Researcher: The target is a DNA-binding MarR family transcriptional regulator from Paraburkholderia. Its site is a mostly helical surface, with a hydrophobic patch bordered by charged side chains.

Target sequence: MFDHCLYFNSSALSRLVEREWGAVYAGFGLTPPQGFVLRVVLATPGCLSSQVADLLGIARPTATRLLDNLSDKGLVERRQGETDGREWRVYATRAGKALERPINEASAQIAKNLRARVGPELFEAAVTSMHNVRKALG

Starting minibinder, 86 residues: MSEEEKKLKRRIKTSVGVLRYIENGELGVGPSNKEEDAIKVAKAFVEVLLELADKDKVIKALKEYREKNGPSKVVELFIKKVKEYQ

Predicted complex (target, then binder):
């Protein structure tokens, strides 16, 4: 009925994909947004909350809340900048760093499984198209 | 039971769950990597537990968890790593 509607298809697809990634991150005691924020901090030690928001395409207050959640779980910490005391930089703790390999491997396995189920050609085309549309609308 | 004891018990349950998930490899961690990863996570999570209580209290809570939930390689690993922690 709504097969031509971008909003309907993107929302419906998001719920299906959320189910897949939700299960992966739940095993680590995380939501997918929390998991992606942790992965950004792991990849970019000393990043700012604004940089996390920009990389993930989320609002700055949302990024701050997710970082607070991870801090409460003992996975990230904030340190005051060496040259600017108003600047707070985010680092993964030892616990956060220890989760890097298991999380990345689990995430890669789910992506691999989904790619096989959908088919490589359709999967690649869909990801590329969605990324390009997201960039055009951003 | 104090709020601090409740928080410690919740953190132990979550930490044990994460380690079991990693060790069992349900989402793609290989057997040799699973054990190595579990040890690394256990060492790191000991620090998270020790933020909440001293060694004796953490060990007591882990032993209580074991009594309630039965034998577990993961719980024994945690007890060992807490004892070894400097």
């Amino acid at each position: 009925m709504f097969d031509h509607c971008l909003y309907f298809n993107s929302s419906a697809l998001s719920r299906l994909v959320e189910r897949e990634w939700g299960a992966v991150y739940a095993g680590f005691g995380l939501t997918p947004p929390q998991g992606f924020v942790l992965r950004v901090v792991l990849a970019t030690p000393g990043c700012l909350s604004s940089q996390v928001a920009d990389l993930l395409g989320i609002a700055r207050p949302t990024a701050t809340r997710l970082l607070d959640n991870l801090s409460d779980k003992g996975l990230v910490e904030r340190r005051q900048g060496e040259t600017d005391g108003r600047e707070w930089r985010v680092y993964a703790t030892r616990a956060g760093k220890a989760l890097e390999r298991p999380i990345n491997e689990a995430s890669a396995q789910i992506a691999k499984n989904l790619r096989a189920r959908v088919g490589p050609e359709l999967f690649e085309a869909a990801v590329t198209s969605m990324h390009n549309v997201r960039k055009a609308l951003g | 039971m104090s709020e601090e004891e409740k928080k410690l018990k919740r953190r132990i349950k979550t930490s044990v769950g994460v380690l079991r998930y990693i060790e069992n490899g349900e989402l793609g961690v290989g057997p040799s990597n699973k054990e190595e990863d579990a040890i690394k996570v256990a060492k790191a999570f000991v620090e998270v537990l020790l933020e909440l209580a001293d060694k004796d209290k953490v060990i007591k809570a882990l032993k209580e968890y074991r009594e309630k939930n039965g034998p577990s390689k993961v719980v024994e690993l945690f007890i060992k790593k807490v004892k070894e922690y400097q």

Modeller: The binder's first helix lies against target Gly27 and Phe28, and its second runs along the stretch from target Arg94 to Pro102. Every structure and outcome here is a prediction, with no measurement behind it.

Researcher: Binder Asp37, in the second helix, forms a salt bridge with target Arg101 and touches Pro102, but sits near the like charge of Glu105. How does binding shift, if at all, with Asp37 to Leu?

Modeller: Predicted binding shifts downward, and the binder has no reliable placement. Losing the salt bridge probably costs more than relieving the repulsion gains.

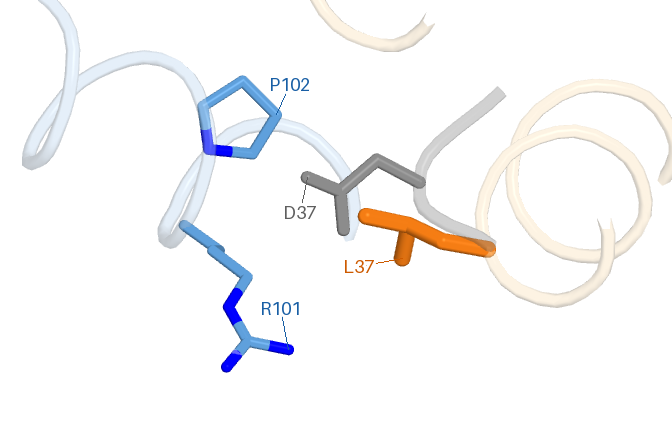
Binder Asp37 to Leu, with the old side chain gray, the new one orange, and target Arg101 and Pro102 blue. Only one of the repeated predictions is pictured each time, with dashes for its possible hydrogen bonds; a bond that most other predictions lack is treated as absent in the text.

Researcher: In the first helix, binder Val18 and Ile22 both rest on target Phe28, and Ile22 also meets target Pro102. Is binding lost with Val18 to Ala plus Ile22 to Asn?

Modeller: No, it's predicted to stay about the same, and the baseline stands. Both positions lose their packing, but the binder shifts and its Arg10 pairs with target Asp72, which may compensate.

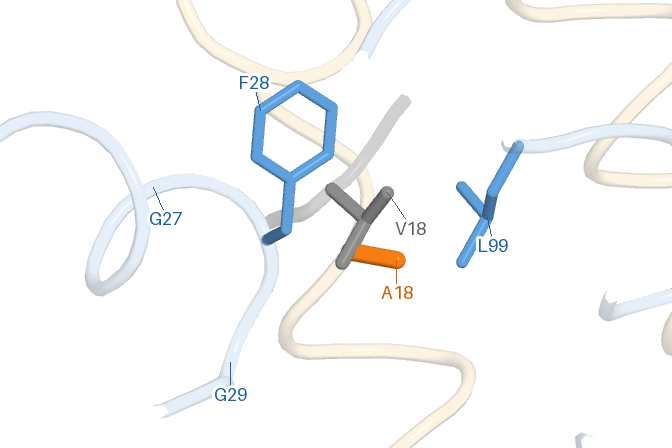
Binder Val18 to Ala, with target Gly27, Phe28 and Leu99.

Researcher: Binder Gly28, in a loop, only grazes target Gln109. Is Gly28 to Pro worth pursuing?

Modeller: Yes, it's predicted to bind better and becomes the baseline. The proline rests against target Ala106 and Gln109. Its ring adds contact surface and may also stiffen the loop.

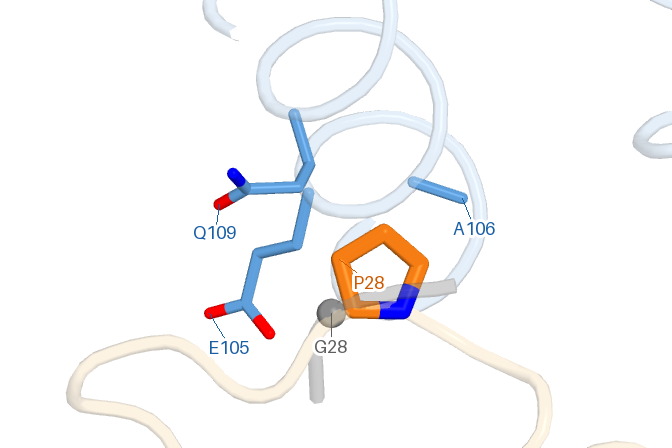
Binder Gly28 to Pro, with target Glu105, Ala106 and Gln109.

Researcher: Binder Arg11, in the first helix, hydrogen-bonds to the backbone of target Asp72. Does Arg11 to His hurt binding?

Modeller: Yes, it hurts predicted binding badly, leaving no dependable pose. Histidine may be too short to reach that backbone.

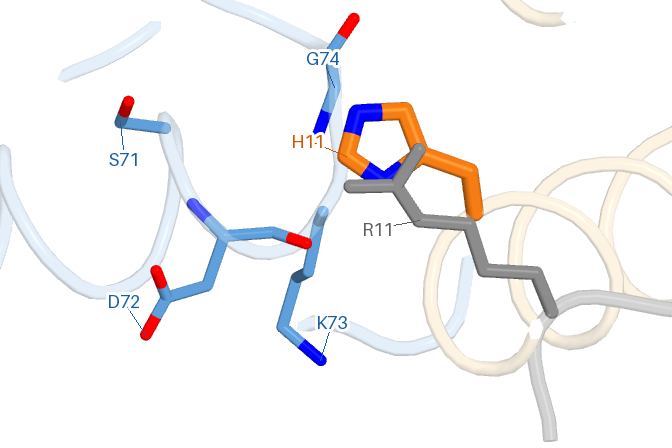
Binder Arg11 to His, with target Ser71 through Gly74.

Researcher: Binder Val18 touches target Phe28, while binder Glu47, in the second helix, lies against target Arg94 in a salt bridge. Does Val18 to Ala with Glu47 to Ile tighten or loosen the complex?

Modeller: It greatly loosens the modelled complex, whose arrangement becomes uncertain. Ala18 is tolerated in the earlier pairing, so I suspect the lost salt bridge, though that mutation isn't isolated.

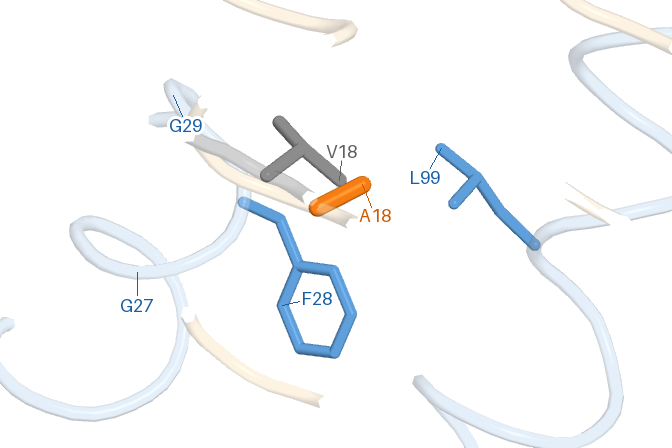
Binder Val18 to Ala, with target Phe28, Gly29 and Leu99.

Researcher: Binder Tyr21, in the first helix, covers target Gly27 and Phe28 and hydrogen-bonds to the Val24 backbone. Binder Pro28 meets target Ala106 and Gln109. How does binding shift with Tyr21 to Val and Pro28 to Phe?

Modeller: It shifts far downward in the prediction, with no trustworthy pose. Two packing residues change shape at once, and either could be responsible.

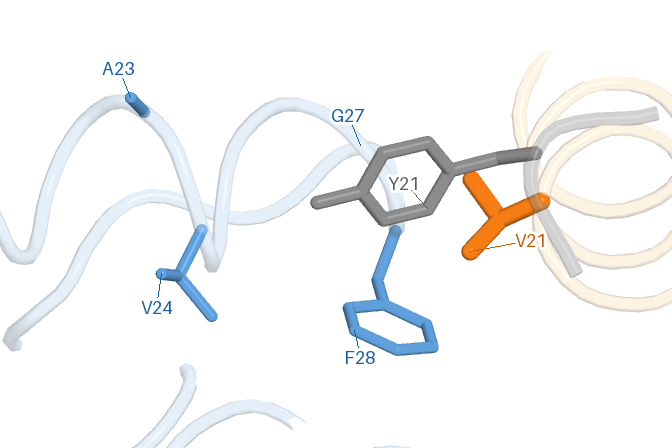
Binder Tyr21 to Val, with target Val24, Gly27 and Phe28.

Researcher: Is binding lost with Tyr21 to Trp alone, putting a different aromatic ring by target Gly27 and Phe28?

Modeller: Yes, predicted binding declines steeply, and the placement is unresolved. The larger ring may not fit, and it lacks tyrosine's hydroxyl.

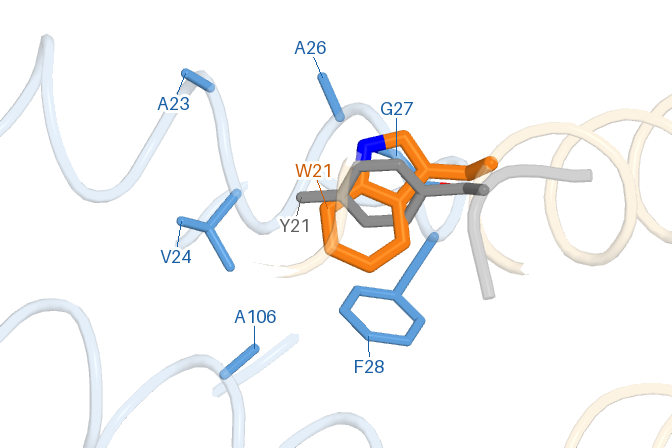
Binder Tyr21 to Trp, with target Val24, Gly27, Phe28 and Ala106.

Researcher: Binder Asp37 still pairs with target Arg101. Is Asp37 to Leu worth pursuing on the baseline that carries Pro28?

Modeller: No, it's predicted to bind far worse, again without a credible pose. That strengthens the case that target Arg101 needs an acidic partner.

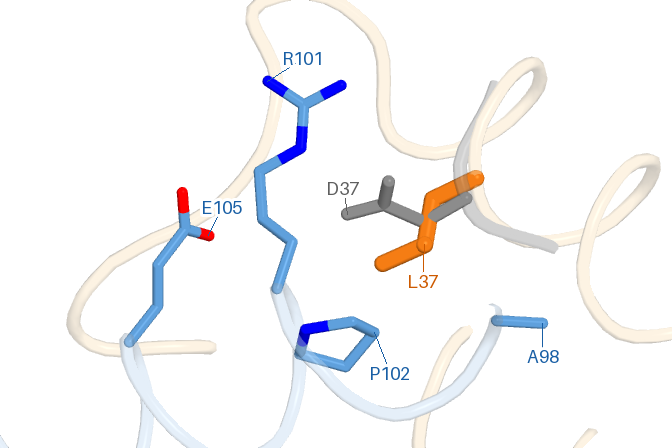
Binder Asp37 to Leu laid onto the earlier design's pose, with target Arg101, Pro102 and Glu105.

Researcher: In the second helix, binder Asn33 now has no consistent contact, and Lys43 only brushes target Arg94. Does Asn33 to Gln with Lys43 to Glu hurt binding?

Modeller: No, it helps predicted binding greatly, and both mutations join the baseline. Gln33 lies against target Arg101, and Glu43 forms a salt bridge with target Arg94. Longer reach and swapping repulsion for attraction could both contribute.

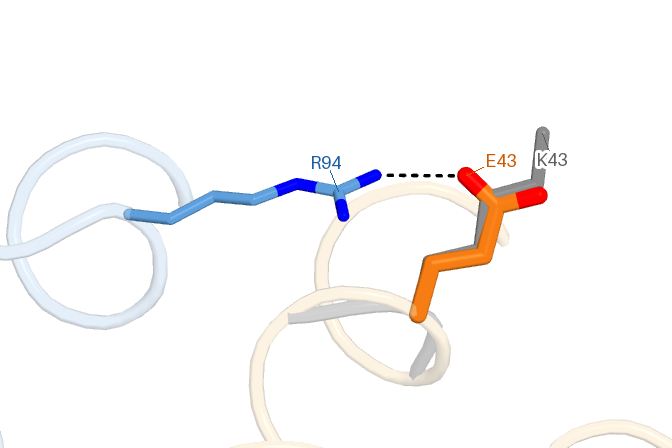
Binder Lys43 to Glu, with target Arg94.

Researcher: Binder Gly17 skims target Gly27, binder Val18 rests on target Phe28, and binder Val48, in the second helix, meets target Gly74. Do Gly17 to Ser, Val18 to Ser and Val48 to Gln tighten or loosen the complex?

Modeller: They tighten the modelled complex, and all three are kept. Ser17 makes a backbone-to-backbone hydrogen bond with target Gly29, Ser18 touches only lightly, and Gln48 hydrogen-bonds to the backbone of target Gly74. Binder Arg20 also gains a backbone bond with target Gly27. Satisfying exposed backbone groups may explain the joint gain.

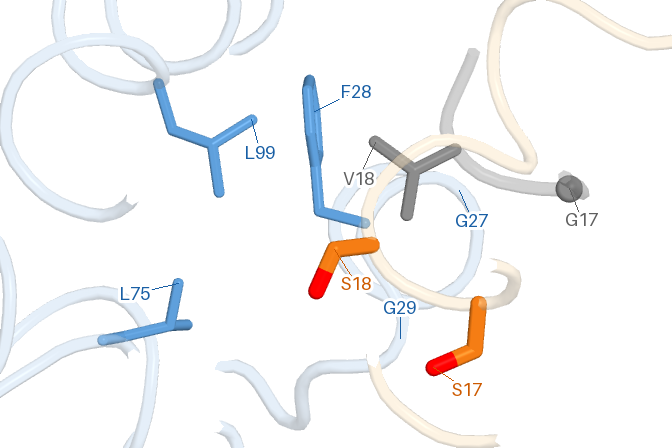
Binder Val18 to Ser and Gly17 to Ser, with target Gly27, Phe28 and Gly29.

Researcher: Binder Arg20 bonds to the backbone of target Ala26 and Gly27, binder Asp37 pairs with target Arg101, and binder Lys40 grazes target Ala98. How does binding shift with Arg20 to Ile, Asp37 to Ser and Lys40 to Gln?

Modeller: Predicted binding shifts sharply downward, and no clear pose emerges. That fits the other Asp37 replacements, although the accompanying mutations may contribute.

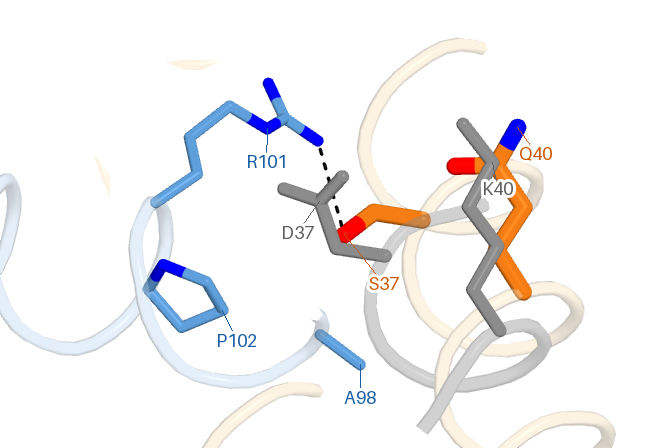
Binder Asp37 to Ser and Lys40 to Gln, with target Ala98, Arg101 and Pro102.

Researcher: Binder Tyr21 now contacts target Gly27, Phe28 and Pro102, while binder Glu23 and the loop's Gly30 have no regular partners. Is binding lost with Tyr21 to Phe, Glu23 to Leu and Gly30 to Ser?

Modeller: Yes, computed binding declines greatly. Phe21 still covers target Gly27 and Phe28, but binder Ser17 and Arg20 lose their backbone-to-backbone bonds. The missing hydroxyl might alter how the helix sits, though this candidate can't establish that.

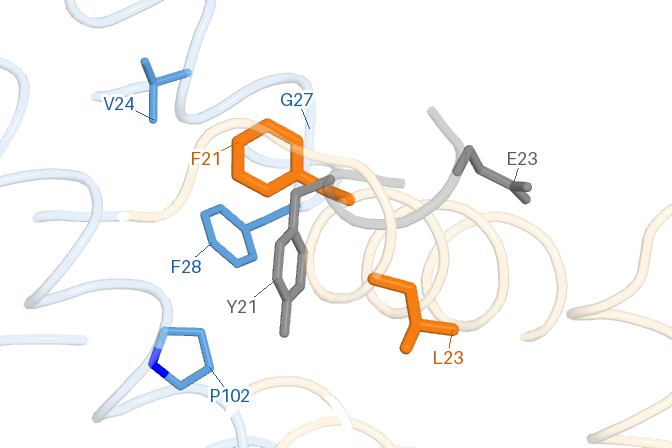
Binder Tyr21 to Phe and Glu23 to Leu, with target Gly27, Phe28 and Pro102.

Researcher: Binder Gln48 touches target Gly74 and bonds to its backbone. Is Gln48 to Thr worth pursuing?

Modeller: No, it's expected to bind worse. Threonine only skims target Gly74 and Ala95, and is probably too short to keep the hydrogen bond.

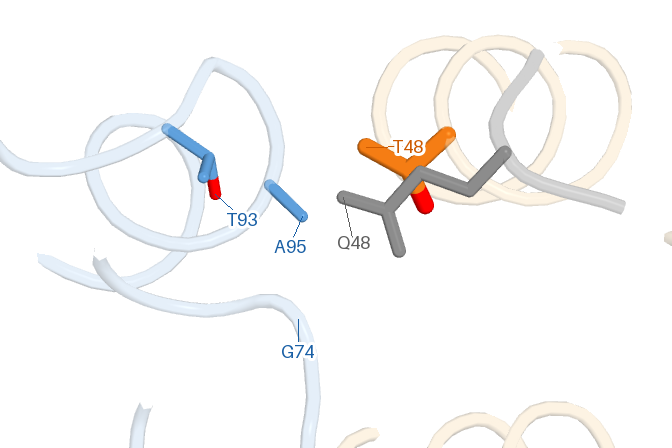
Binder Gln48 to Thr, with target Gly74, Thr93 and Ala95.

Researcher: Binder Phe45, in the second helix, sits on target Leu75 and Ala95. Does Phe45 to Arg hurt binding?

Modeller: Yes, it hurts predicted binding. Arginine keeps target Ala95 and bonds to the Lys73 backbone, but loses Leu75. A charged group seems a poor substitute for a ring on this hydrophobic patch.

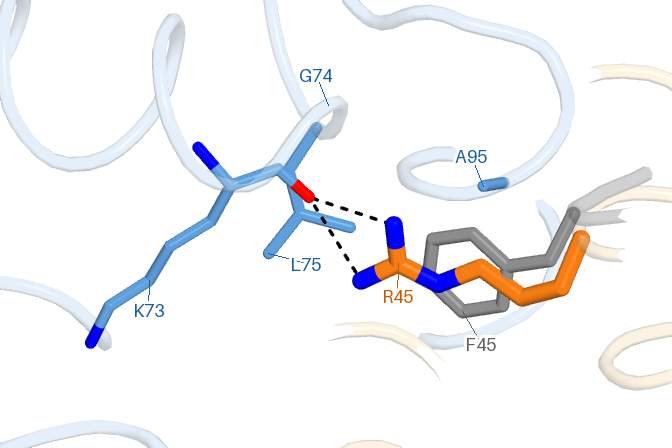
Binder Phe45 to Arg, with target Lys73, Leu75 and Ala95.

Researcher: Binder Leu19, in the first helix, hardly reaches target Gly27. Does Leu19 to Ile tighten or loosen the complex?

Modeller: It loosens the modelled complex a great deal. Isoleucine just brushes target Gly27 and Leu99, so the contacts don't explain it. Branching close to the backbone may disturb the helix.

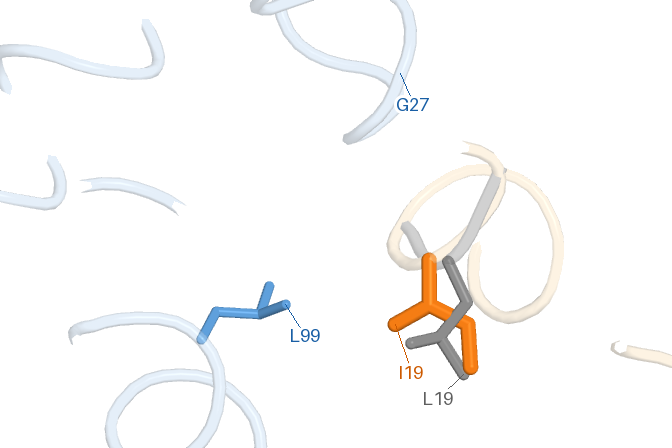
Binder Leu19 to Ile, with target Gly27 and Leu99.

Researcher: Binder Ser2, near the chain's start, has no stable contact, and Arg11 now only skirts target Ser71 through Gly74. How does binding shift with Ser2 to Thr and Arg11 to Met?

Modeller: It's predicted to shift downward. Met11 settles against target Lys73 and Gly74, but binder Ser17 and Arg20 lose their backbone-to-backbone bonds, which may outweigh that packing.

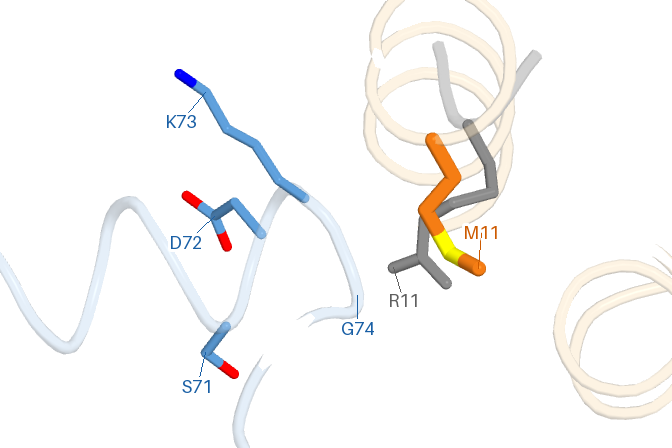
Binder Arg11 to Met, with target Ser71 through Gly74.

Researcher: Binder Tyr21 lies on target Gly27, Phe28 and Pro102, binder Lys40 grazes target Ala98, and Lys68, in the binder's third helix, has no lasting contact. Is binding lost with Tyr21 to Phe, Lys40 to Ile and Lys68 to Glu?

Modeller: Yes, predicted binding declines severely, even though Phe21 meets target Val24, Gly27 and Phe28, and Ile40 meets target Ala98. The same two backbone bonds disappear. Both Phe21 candidates share that loss, which casts suspicion on the mutation without isolating it.

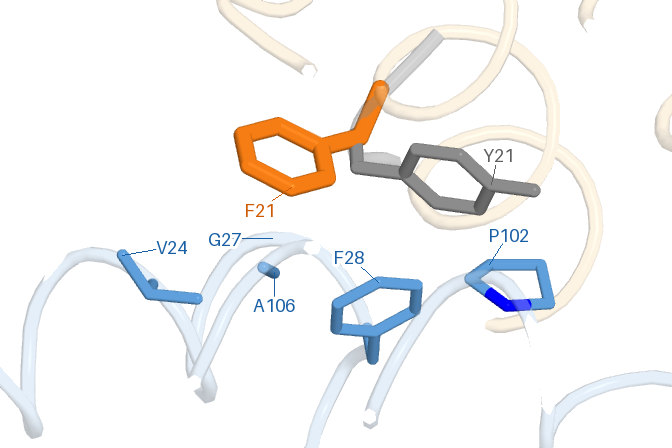
Binder Tyr21 to Phe, with target Val24, Gly27, Phe28 and Pro102.

Researcher: Neither binder Ala53, in a loop, nor Ala61, in the third helix, keeps contact with the target. Is Ala53 to Leu with Ala61 to Met worth pursuing?

Modeller: No, it's computed to bind worse. Neither new side chain engages the target, and binder Glu43 loses its salt bridge to target Arg94. The added bulk may act indirectly through the binder's own packing.

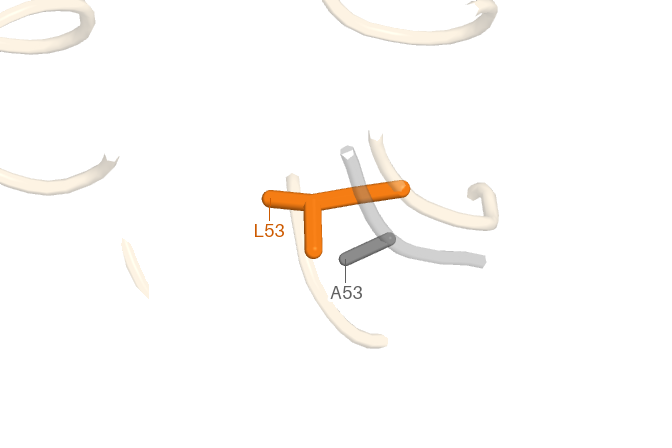
Binder Ala53 to Leu, with no target residue close enough to draw.

Researcher: Binder Arg11 lightly touches target Ser71 through Gly74, and binder Glu43 pairs with target Arg94. Does Arg11 to Met with Glu43 to Lys hurt binding?

Modeller: Yes, it hurts in the prediction. Met11 rests on target Gly74, while Lys43 finds no steady partner. The lost salt bridge is a plausible cause, but Met11 may share the blame.

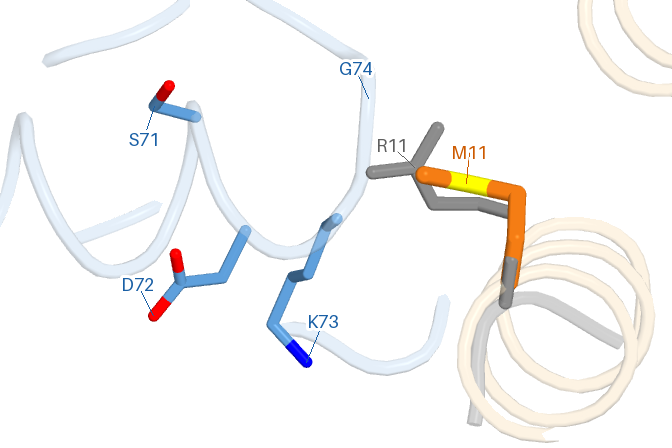
Binder Arg11 to Met, with target Asp72, Lys73 and Gly74.

Researcher: Which design comes out best overall?

Modeller: The baseline carrying Gly17 to Ser, Val18 to Ser, Gly28 to Pro, Asn33 to Gln, Lys43 to Glu and Val48 to Gln. It's predicted to bind far better than the start, with a confidently modelled interface.

Final sequence: MSEEEKKLKRRIKTSVSSLRYIENGELPVGPSQKEEDAIKVAEAFVEQLLELADKDKVIKALKEYREKNGPSKVVELFIKKVKEYQ

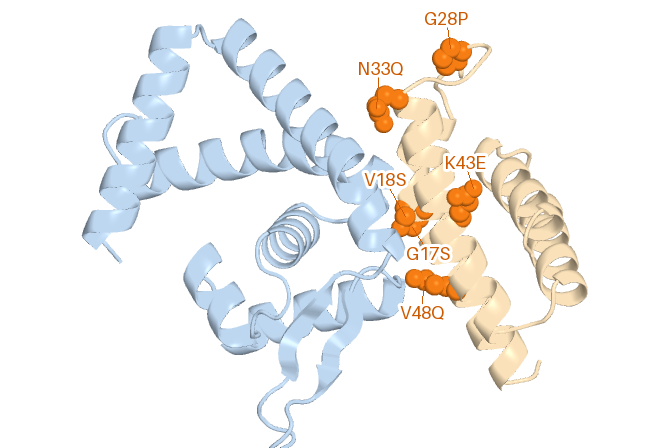
The whole final complex, with the target pale blue, the binder pale orange, and side chains that differ from the start as orange spheres.

Researcher: What does this target want from a binder?

Modeller: The predictions favor acidic side chains facing its arginines: binder Asp37 for target Arg101, and binder Glu43 and Glu47 for target Arg94. Alongside them, the nonpolar binder residues Val41, Ala44 and Phe45 cover target Leu75, Ala95, Ala98 and Leu99.

They also favor tyrosine at binder position 21 over target Gly27 and Phe28, proline at binder position 28, and hydrogen bonds to the target's backbone. Those come from the binder's main chain at 17, 20 and 21, and from a long polar side chain at 48.

They disfavor removing the acids, putting arginine at 45, replacing Tyr21 or Arg11, and shortening Gln48. Even mutations with little target contact, such as Leu19 to Ile, can carry a large predicted cost.